# Mutating a minibinder against a Sulfobacillus NUDIX protein

The target was a NUDIX domain-containing protein from Sulfobacillus.

Target sequence: MKPPVAKGTIQCPDLSGRLGTYDAKEVRFRPAAYGLLVRNGQLLMARSRFTGLWDFPGGGVEPFELLPEGMAREFQEETGLNVAVGSLLHVADGFIAMFGHPFHSLRFYYRCQLTDTSSDQLVHDPGEVTELRWWPLDEAPVYAMHSSDRDALNHLQATLS

Starting binder: MSRKQRKLTALADALTDASEIASELIIDAYVAGDYEAQQRVKGIKRSLRDAWNDVQKELKRLS

This is the structural model for those sequences.
Amino acid sequence: MKPPVAKGTIQCPDLSGRLGTYDAKEVRFRPAAYGLLVRNGQLLMARSRFTGLWDFPGGGVEPFELLPEGMAREFQEETGLNVAVGSLLHVADGFIAMFGHPFHSLRFYYRCQLTDTSSDQLVHDPGEVTELRWWPLDEAPVYAMHSSDRDALNHLQATLS
Amino acid sequence: MSRKQRKLTALADALTDASEIASELIIDAYVAGDYEAQQRVKGIKRSLRDAWNDVQKELKRLS
């Protein structure tokens, strides 16, 4: 069996949504993990400084971390909250360029809960997040979310029904 | 807005700009496979986040 042959070039949107052309051989896999945290019927979301969309706290997972470890670490860095990682809700992928680098993003979405040691106060990462907000679950900003995030929200809601 | 509040706001904006640069450097290091550099810059970004949040607390106290 021959391995798949690279396509030469690939079109990737950057963080602003602008399409760019990249050498397909430069594409790297990037696993990222995100947490869906519901408290008192409300969902914590972060507005991305880079996309302007509402997403779930999380980010890239290091090669030496398991997915739940990386999710909890990135969640804390973006919100100041410590979470325990629960069930995997959804997996998606897509192409995106970050700061001139094309990635094959692998997105893992987990349900999570606050731990006993969590602070009550949000601390947000200004370089990545413009706003943290608790949304009533039925009022989540679905028209200002990436489609993979909407799919993850739909899976979460299915588990609560 | 007071003169102090304007200076604190300018400081917060500078910290935000620095944090965005740190995000770029983290991705550069990731692609280069330089995990030591990546971790060093993540430490810098964490300090910038903490400083920014301290400035926000002071702005809230003054408002």

All structures and binding effects described here were computed predictions, not measurements.

## 1. K42G/W52L

For the starting binder, our first baseline, K42G/W52L was predicted to hinder binding. Binder Lys42 had formed salt bridges with target Glu62 and Glu74, and binder Trp52 had rested on target His124 and Pro126. The mutant could not be placed reliably. Lost charge pairing, reduced packing or a helix loosened by glycine could each have contributed.

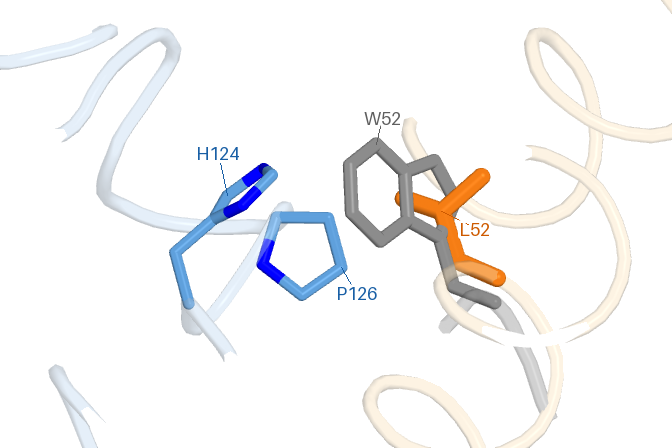
W52L beside target His124 and Pro126, with the old side chain gray, the new one orange and target residues blue. These views use one predicted model apiece and draw its polar contacts as dashes; the description keeps to bonds found in a majority of the models.

## 2. E20M/S23L/Q38Y

As far as predicted binding went, E20M/S23L/Q38Y was beneficial, and it became the baseline. Binder Met20 gave up a salt bridge to target Arg49 but still lay against it. Binder Leu23 traded a hydrogen bond to target Glu128 for broader packing across Phe50, Phe99 and Glu128, while binder Tyr38 kept the hydrogen bond to target Glu62 and added packing there. Burying more nonpolar surface plausibly outweighed the polar losses.

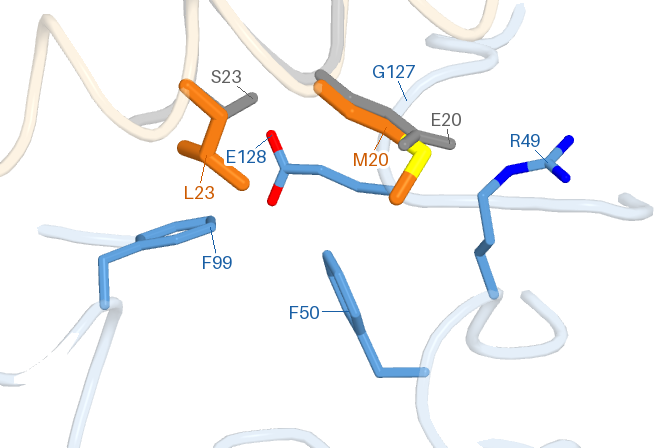
E20M/S23L with target Arg49, Phe50, Phe99, Gly127 and Glu128.

## 3. M20T/Y35L

Our model estimated that M20T/Y35L left binding about the same, so the baseline stayed. Binder Thr20 left target Arg49 for Phe50 and Phe99 and hydrogen-bonded to the Gly127 backbone, perhaps an even trade. Binder Leu35 touched target Phe64, as tyrosine had.

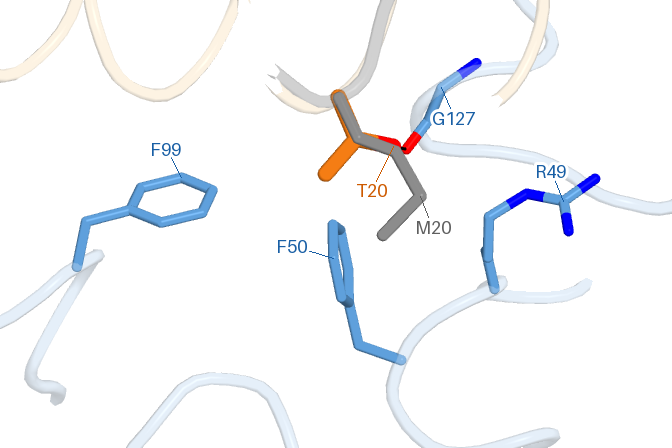
M20T with target Arg49, Phe50, Phe99 and Gly127.

## 4. L23I/R49K/W52F

With L23I/R49K/W52F engineered in, the target was expected to find the binder an essentially unchanged partner, and the baseline was kept. These conservative mutations largely preserved their contacts. Binder Ile23 still met target Phe50 and Phe99, binder Lys49 still bonded to the target's Glu77 backbone, and binder Phe52 still covered target His124 and Pro126.

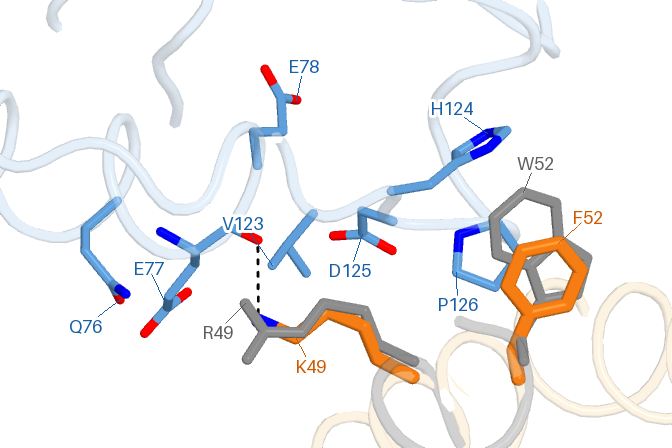
R49K/W52F with target Glu77 and the Val123 to Pro126 loop.

## 5. T16D/R49Y

Carrying T16D/R49Y, the binder formed a modelled interaction far weaker than the baseline's. Binder Asp16 gained a salt bridge to target Arg49 but left Pro126, and binder Tyr49 bonded to the backbone of target His124 instead of Glu77. Binder Ser19 also lost its hydrogen bonds to target Asp125 and Gly127, suggesting a disturbed fit along that loop.

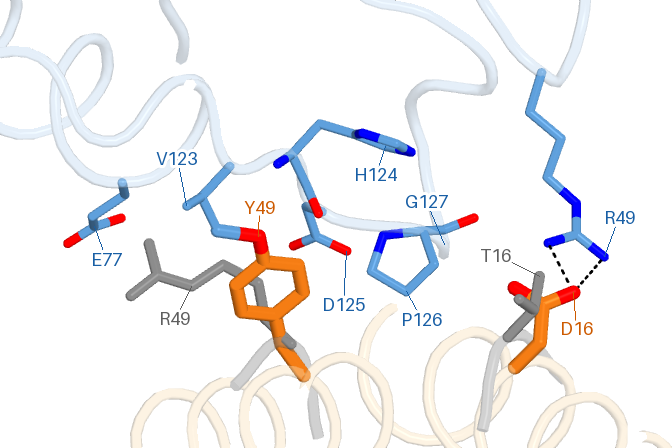
T16D/R49Y with target Arg49, Glu77 and Val123 to Gly127.

## 6. D28L/W52M/N53F

In this binder, D28L/W52M/N53F hindered predicted binding. Binder Leu28 and Phe53 offered only packing where their predecessors had hydrogen-bonded to target His101 and the His124 backbone, respectively. Binder Met52 reached target Pro126 but no longer His124. Greasier side chains apparently could not replace the lost interactions with these histidines.

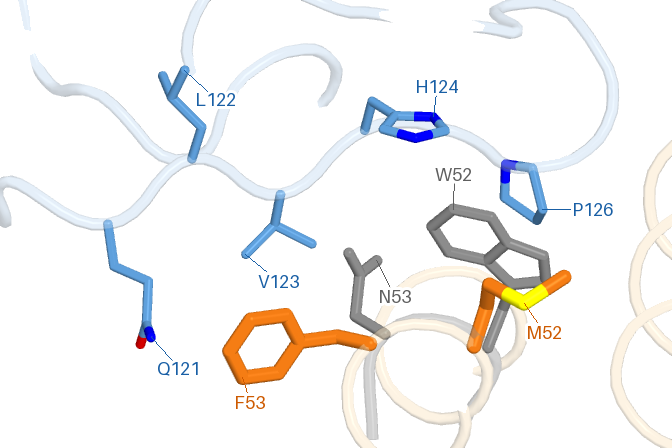
W52M/N53F with target Gln121, Val123, His124 and Pro126.

## 7. M20E/Q39K/W52N

For binding the target, M20E/Q39K/W52N was computed to be detrimental. Binder Glu20 recovered its salt bridge to target Arg49, while binder Lys39 found no lasting partner. The binder's small, polar Asn52 lost target His124, and its Ser19 lost the bond to target Gly127. A poorer hold on this loop may have outweighed the restored charge pair.

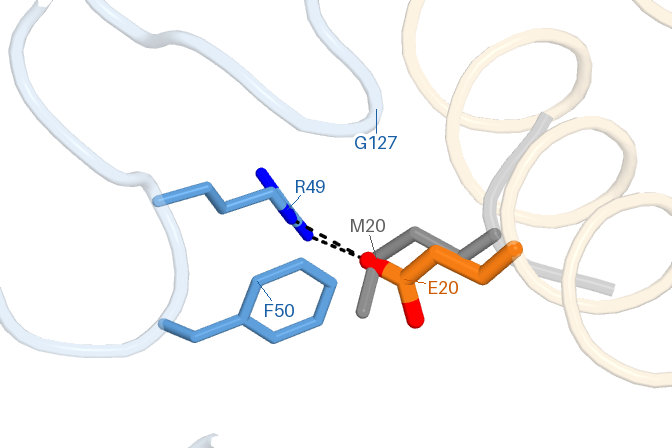
M20E with target Arg49, Phe50 and Gly127.

## 8. M20N/L23F/N53K

Our model estimated that M20N/L23F/N53K diminished binding. Binder Phe23 extended its reach to target Met98, but binder Asn20 exchanged target Arg49 and Gly127 for Phe50, and binder Lys53 lacked asparagine's hydrogen bond to the target's His124 backbone. That bond also vanished in mutant 6, hinting that it mattered, though neither mutant isolated it.

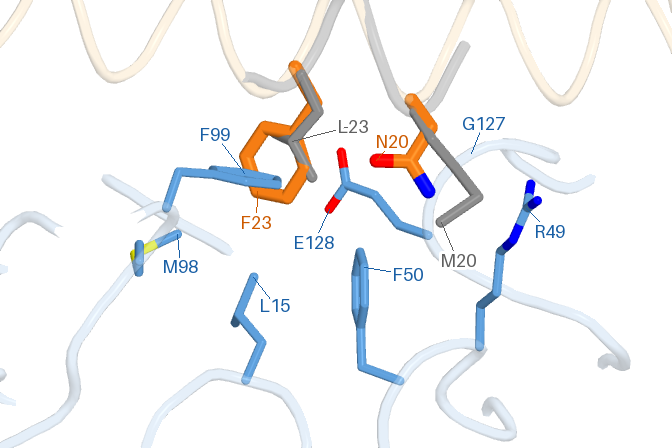
M20N/L23F with target Arg49, Phe50, Met98, Phe99, Gly127 and Glu128.

## 9. T16D/D28L

Engineering in T16D/D28L was predicted to give the target a far looser partner. Binder Asp16 paired with target Arg49 and bonded to the Gly127 backbone, while binder Ser19 lost its bonds to target Asp125 and Gly127. Binder Leu28 again forfeited the hydrogen bond to target His101. Together with mutant 5, this suggested that aspartate at position 16 disrupted its neighbor's interactions.

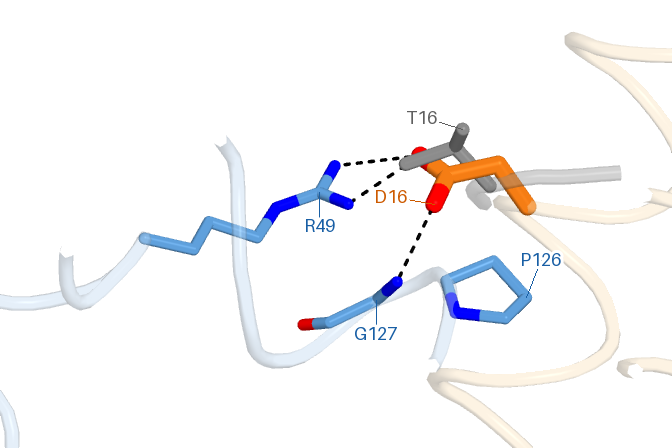
T16D with target Arg49, Pro126 and Gly127.

## 10. I27W/K42W

With I27W/K42W, the computed interaction was much weaker than the baseline's. Binder Ile27 had nestled among target Met98, Phe99, His101 and Phe103, where tryptophan may have been too bulky. Replacing binder Lys42 also removed a charge facing target glutamates. No trustworthy arrangement of the complex emerged to check either explanation.

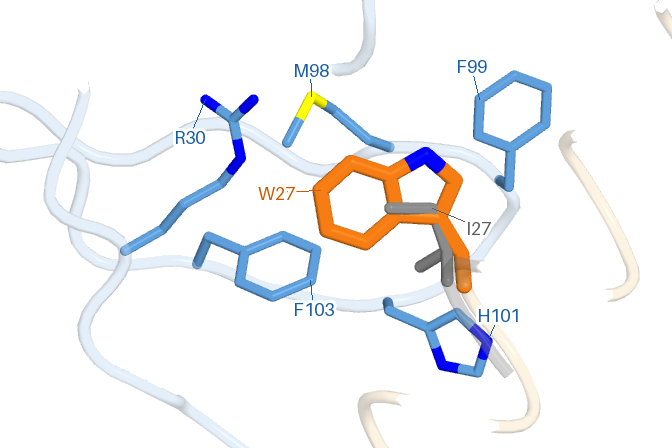
I27W with target Arg30, Met98, Phe99, His101 and Phe103.

## 11. L23A/W52Y

For this binder, L23A/W52Y was roughly binding-neutral in the prediction and was not carried forward. Binder Ala23 only grazed target Phe50, Phe99 and Glu128, while binder Tyr52 maintained the packing on target His124 and Pro126. Tyrosine, or new hydrogen bonds elsewhere, such as binder Gln39 to target Glu62, may have offset the missing leucine.

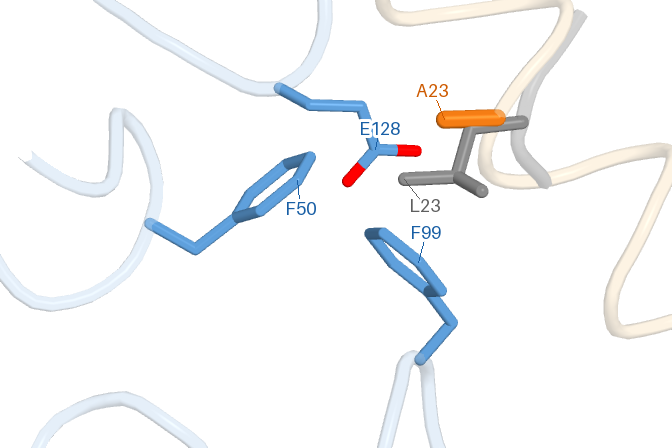
L23A with target Phe50, Phe99 and Glu128.

## 12. T16F/I27Y/R49L

As far as modelled binding went, T16F/I27Y/R49L was severely detrimental. Large rings replaced binder Thr16, which had touched target Arg49 and Pro126, and binder Ile27. Binder Leu49 had no side-chain donor for the target's Glu77 backbone. Crowding and a lost hydrogen bond were plausible causes, but the mutant's placement was too uncertain to tell.

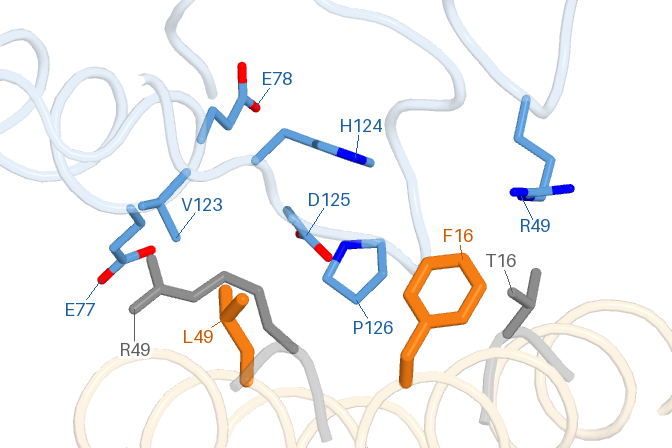
T16F/R49L with target Arg49, Glu77 and Val123 to Pro126.

## 13. Y35W/Q39H

Our model estimated that Y35W/Q39H boosted binding, making this mutant the baseline. The broader ring of binder Trp35 covered target Pro63 as well as Phe64. Binder His39 packed against and hydrogen-bonded to target Glu62, which glutamine had only brushed. Meanwhile binder Tyr38 lost its bond to that glutamate, and binder Lys42 switched from it to target Glu77. Fuller coverage of the target's Glu62 to Phe64 loop probably helped.

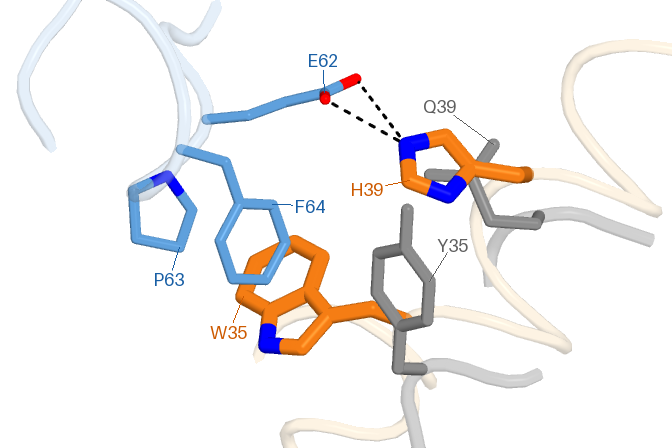
Y35W/Q39H with target Glu62, Pro63 and Phe64.

## 14. T16M/D28H/K45T

Given T16M/D28H/K45T, the binder was expected to be a much looser partner for the target. Binder Met16 and His28 retained their predecessors' partners, but binder Thr45, short and uncharged, lost the salt bridges to target Asp125 and Glu128. Binder Ser19 also lost its bonds to target Asp125 and Gly127. Releasing this acidic loop was a likely cause.

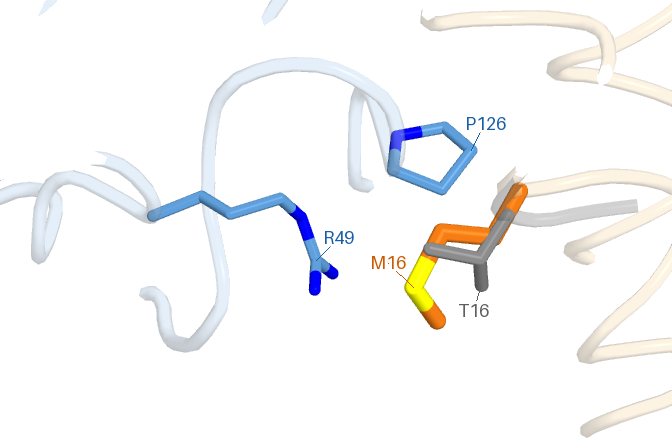
T16M with target Arg49 and Pro126.

## 15. L15Y/D17T/W52Y

Carrying L15Y/D17T/W52Y, the binder formed a stronger predicted interaction than the baseline and took its place. Binder positions 15 and 17 had no persistent target contact before or after, and binder Tyr52 sat on target His124 and Pro126 just as tryptophan had. The contacts did not explain the gain.

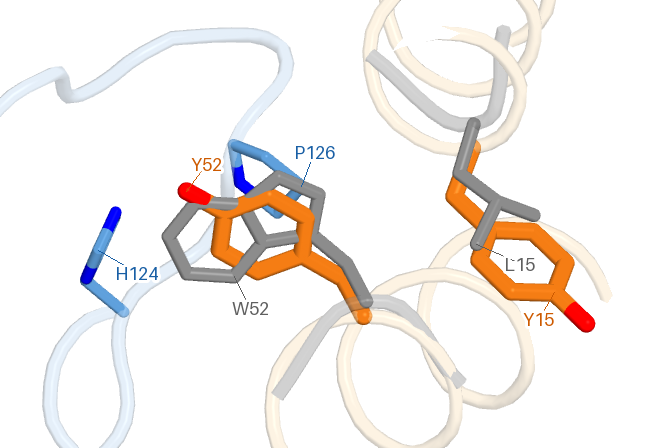
L15Y/W52Y with target His124 and Pro126.

## 16. E24L/D28N/Y52E

For this binder, E24L/D28N/Y52E was predicted to hinder binding greatly. Binder Glu24 had leaned on target Phe99, and binder Asp28 had bonded to target His101. Binder Glu52 replaced the ring covering target His124 and Pro126 with a negative charge, possibly unwelcome beside an acidic loop. Without a dependable model of the complex, that remained conjecture.

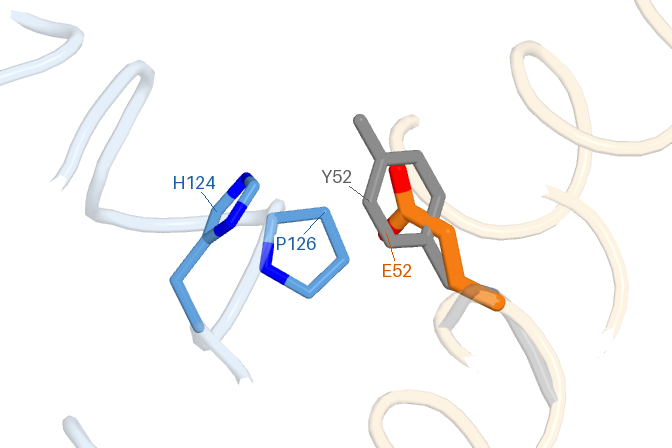
Y52E laid onto the baseline's pose, with target His124 and Pro126.

## What this target wants from a binder

The best design was mutant 15, which accumulated L15Y/D17T/E20M/S23L/Y35W/Q38Y/Q39H/W52Y and was predicted to bind far better than the start.

Final binder: MSRKQRKLTALADAYTTASMIALELIIDAYVAGDWEAYHRVKGIKRSLRDAYNDVQKELKRLS

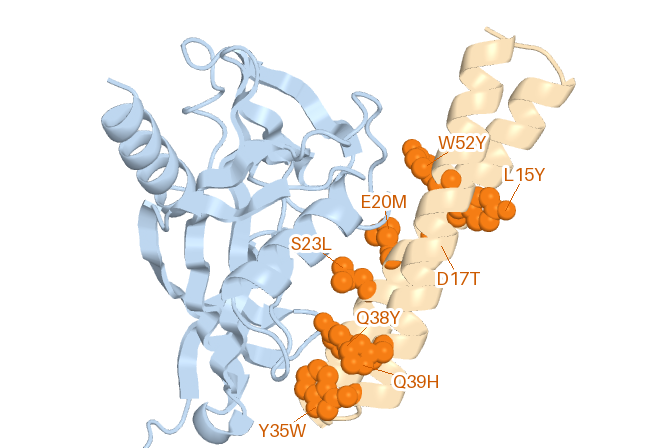
The final complex, with the target pale blue, the binder pale orange and side chains that differ from the start as orange spheres.

On the binder's first helix, the predictions favored moderately sized nonpolar side chains: Met20 against target Arg49, Leu23 against target Phe50 and Phe99, and Ile27 against the target's Met98 to Phe103 patch. Binder positions 20 and 23 tolerated some variation. Around them, the favored designs kept the binder's small polar Thr16, Ser19 and Asp28.

On the second helix, they favored rings at binder positions 35, 38 and 39, facing target Glu62 to Phe64. Positive binder residues met the target's acids: Lys42 and Arg46 at the helix bearing target Glu74 and Glu77, and Lys45 at target Asp125 and Glu128. Binder position 49 suited a long hydrogen-bond donor, arginine or lysine; position 52 an aromatic ring; and position 53 asparagine, which bonded to the target backbone.

The predictions disfavored replacing binder Thr16, putting large rings at 27, removing the positive charge at 42, 45 or 49, and losing the ring at 52. Mutants that replaced binder Asp28 or Asn53 also fared worse, and a new salt bridge to target Arg49 never rescued a mutant. Because mutations always came in groups, these preferences were inferred from recurring patterns rather than established position by position.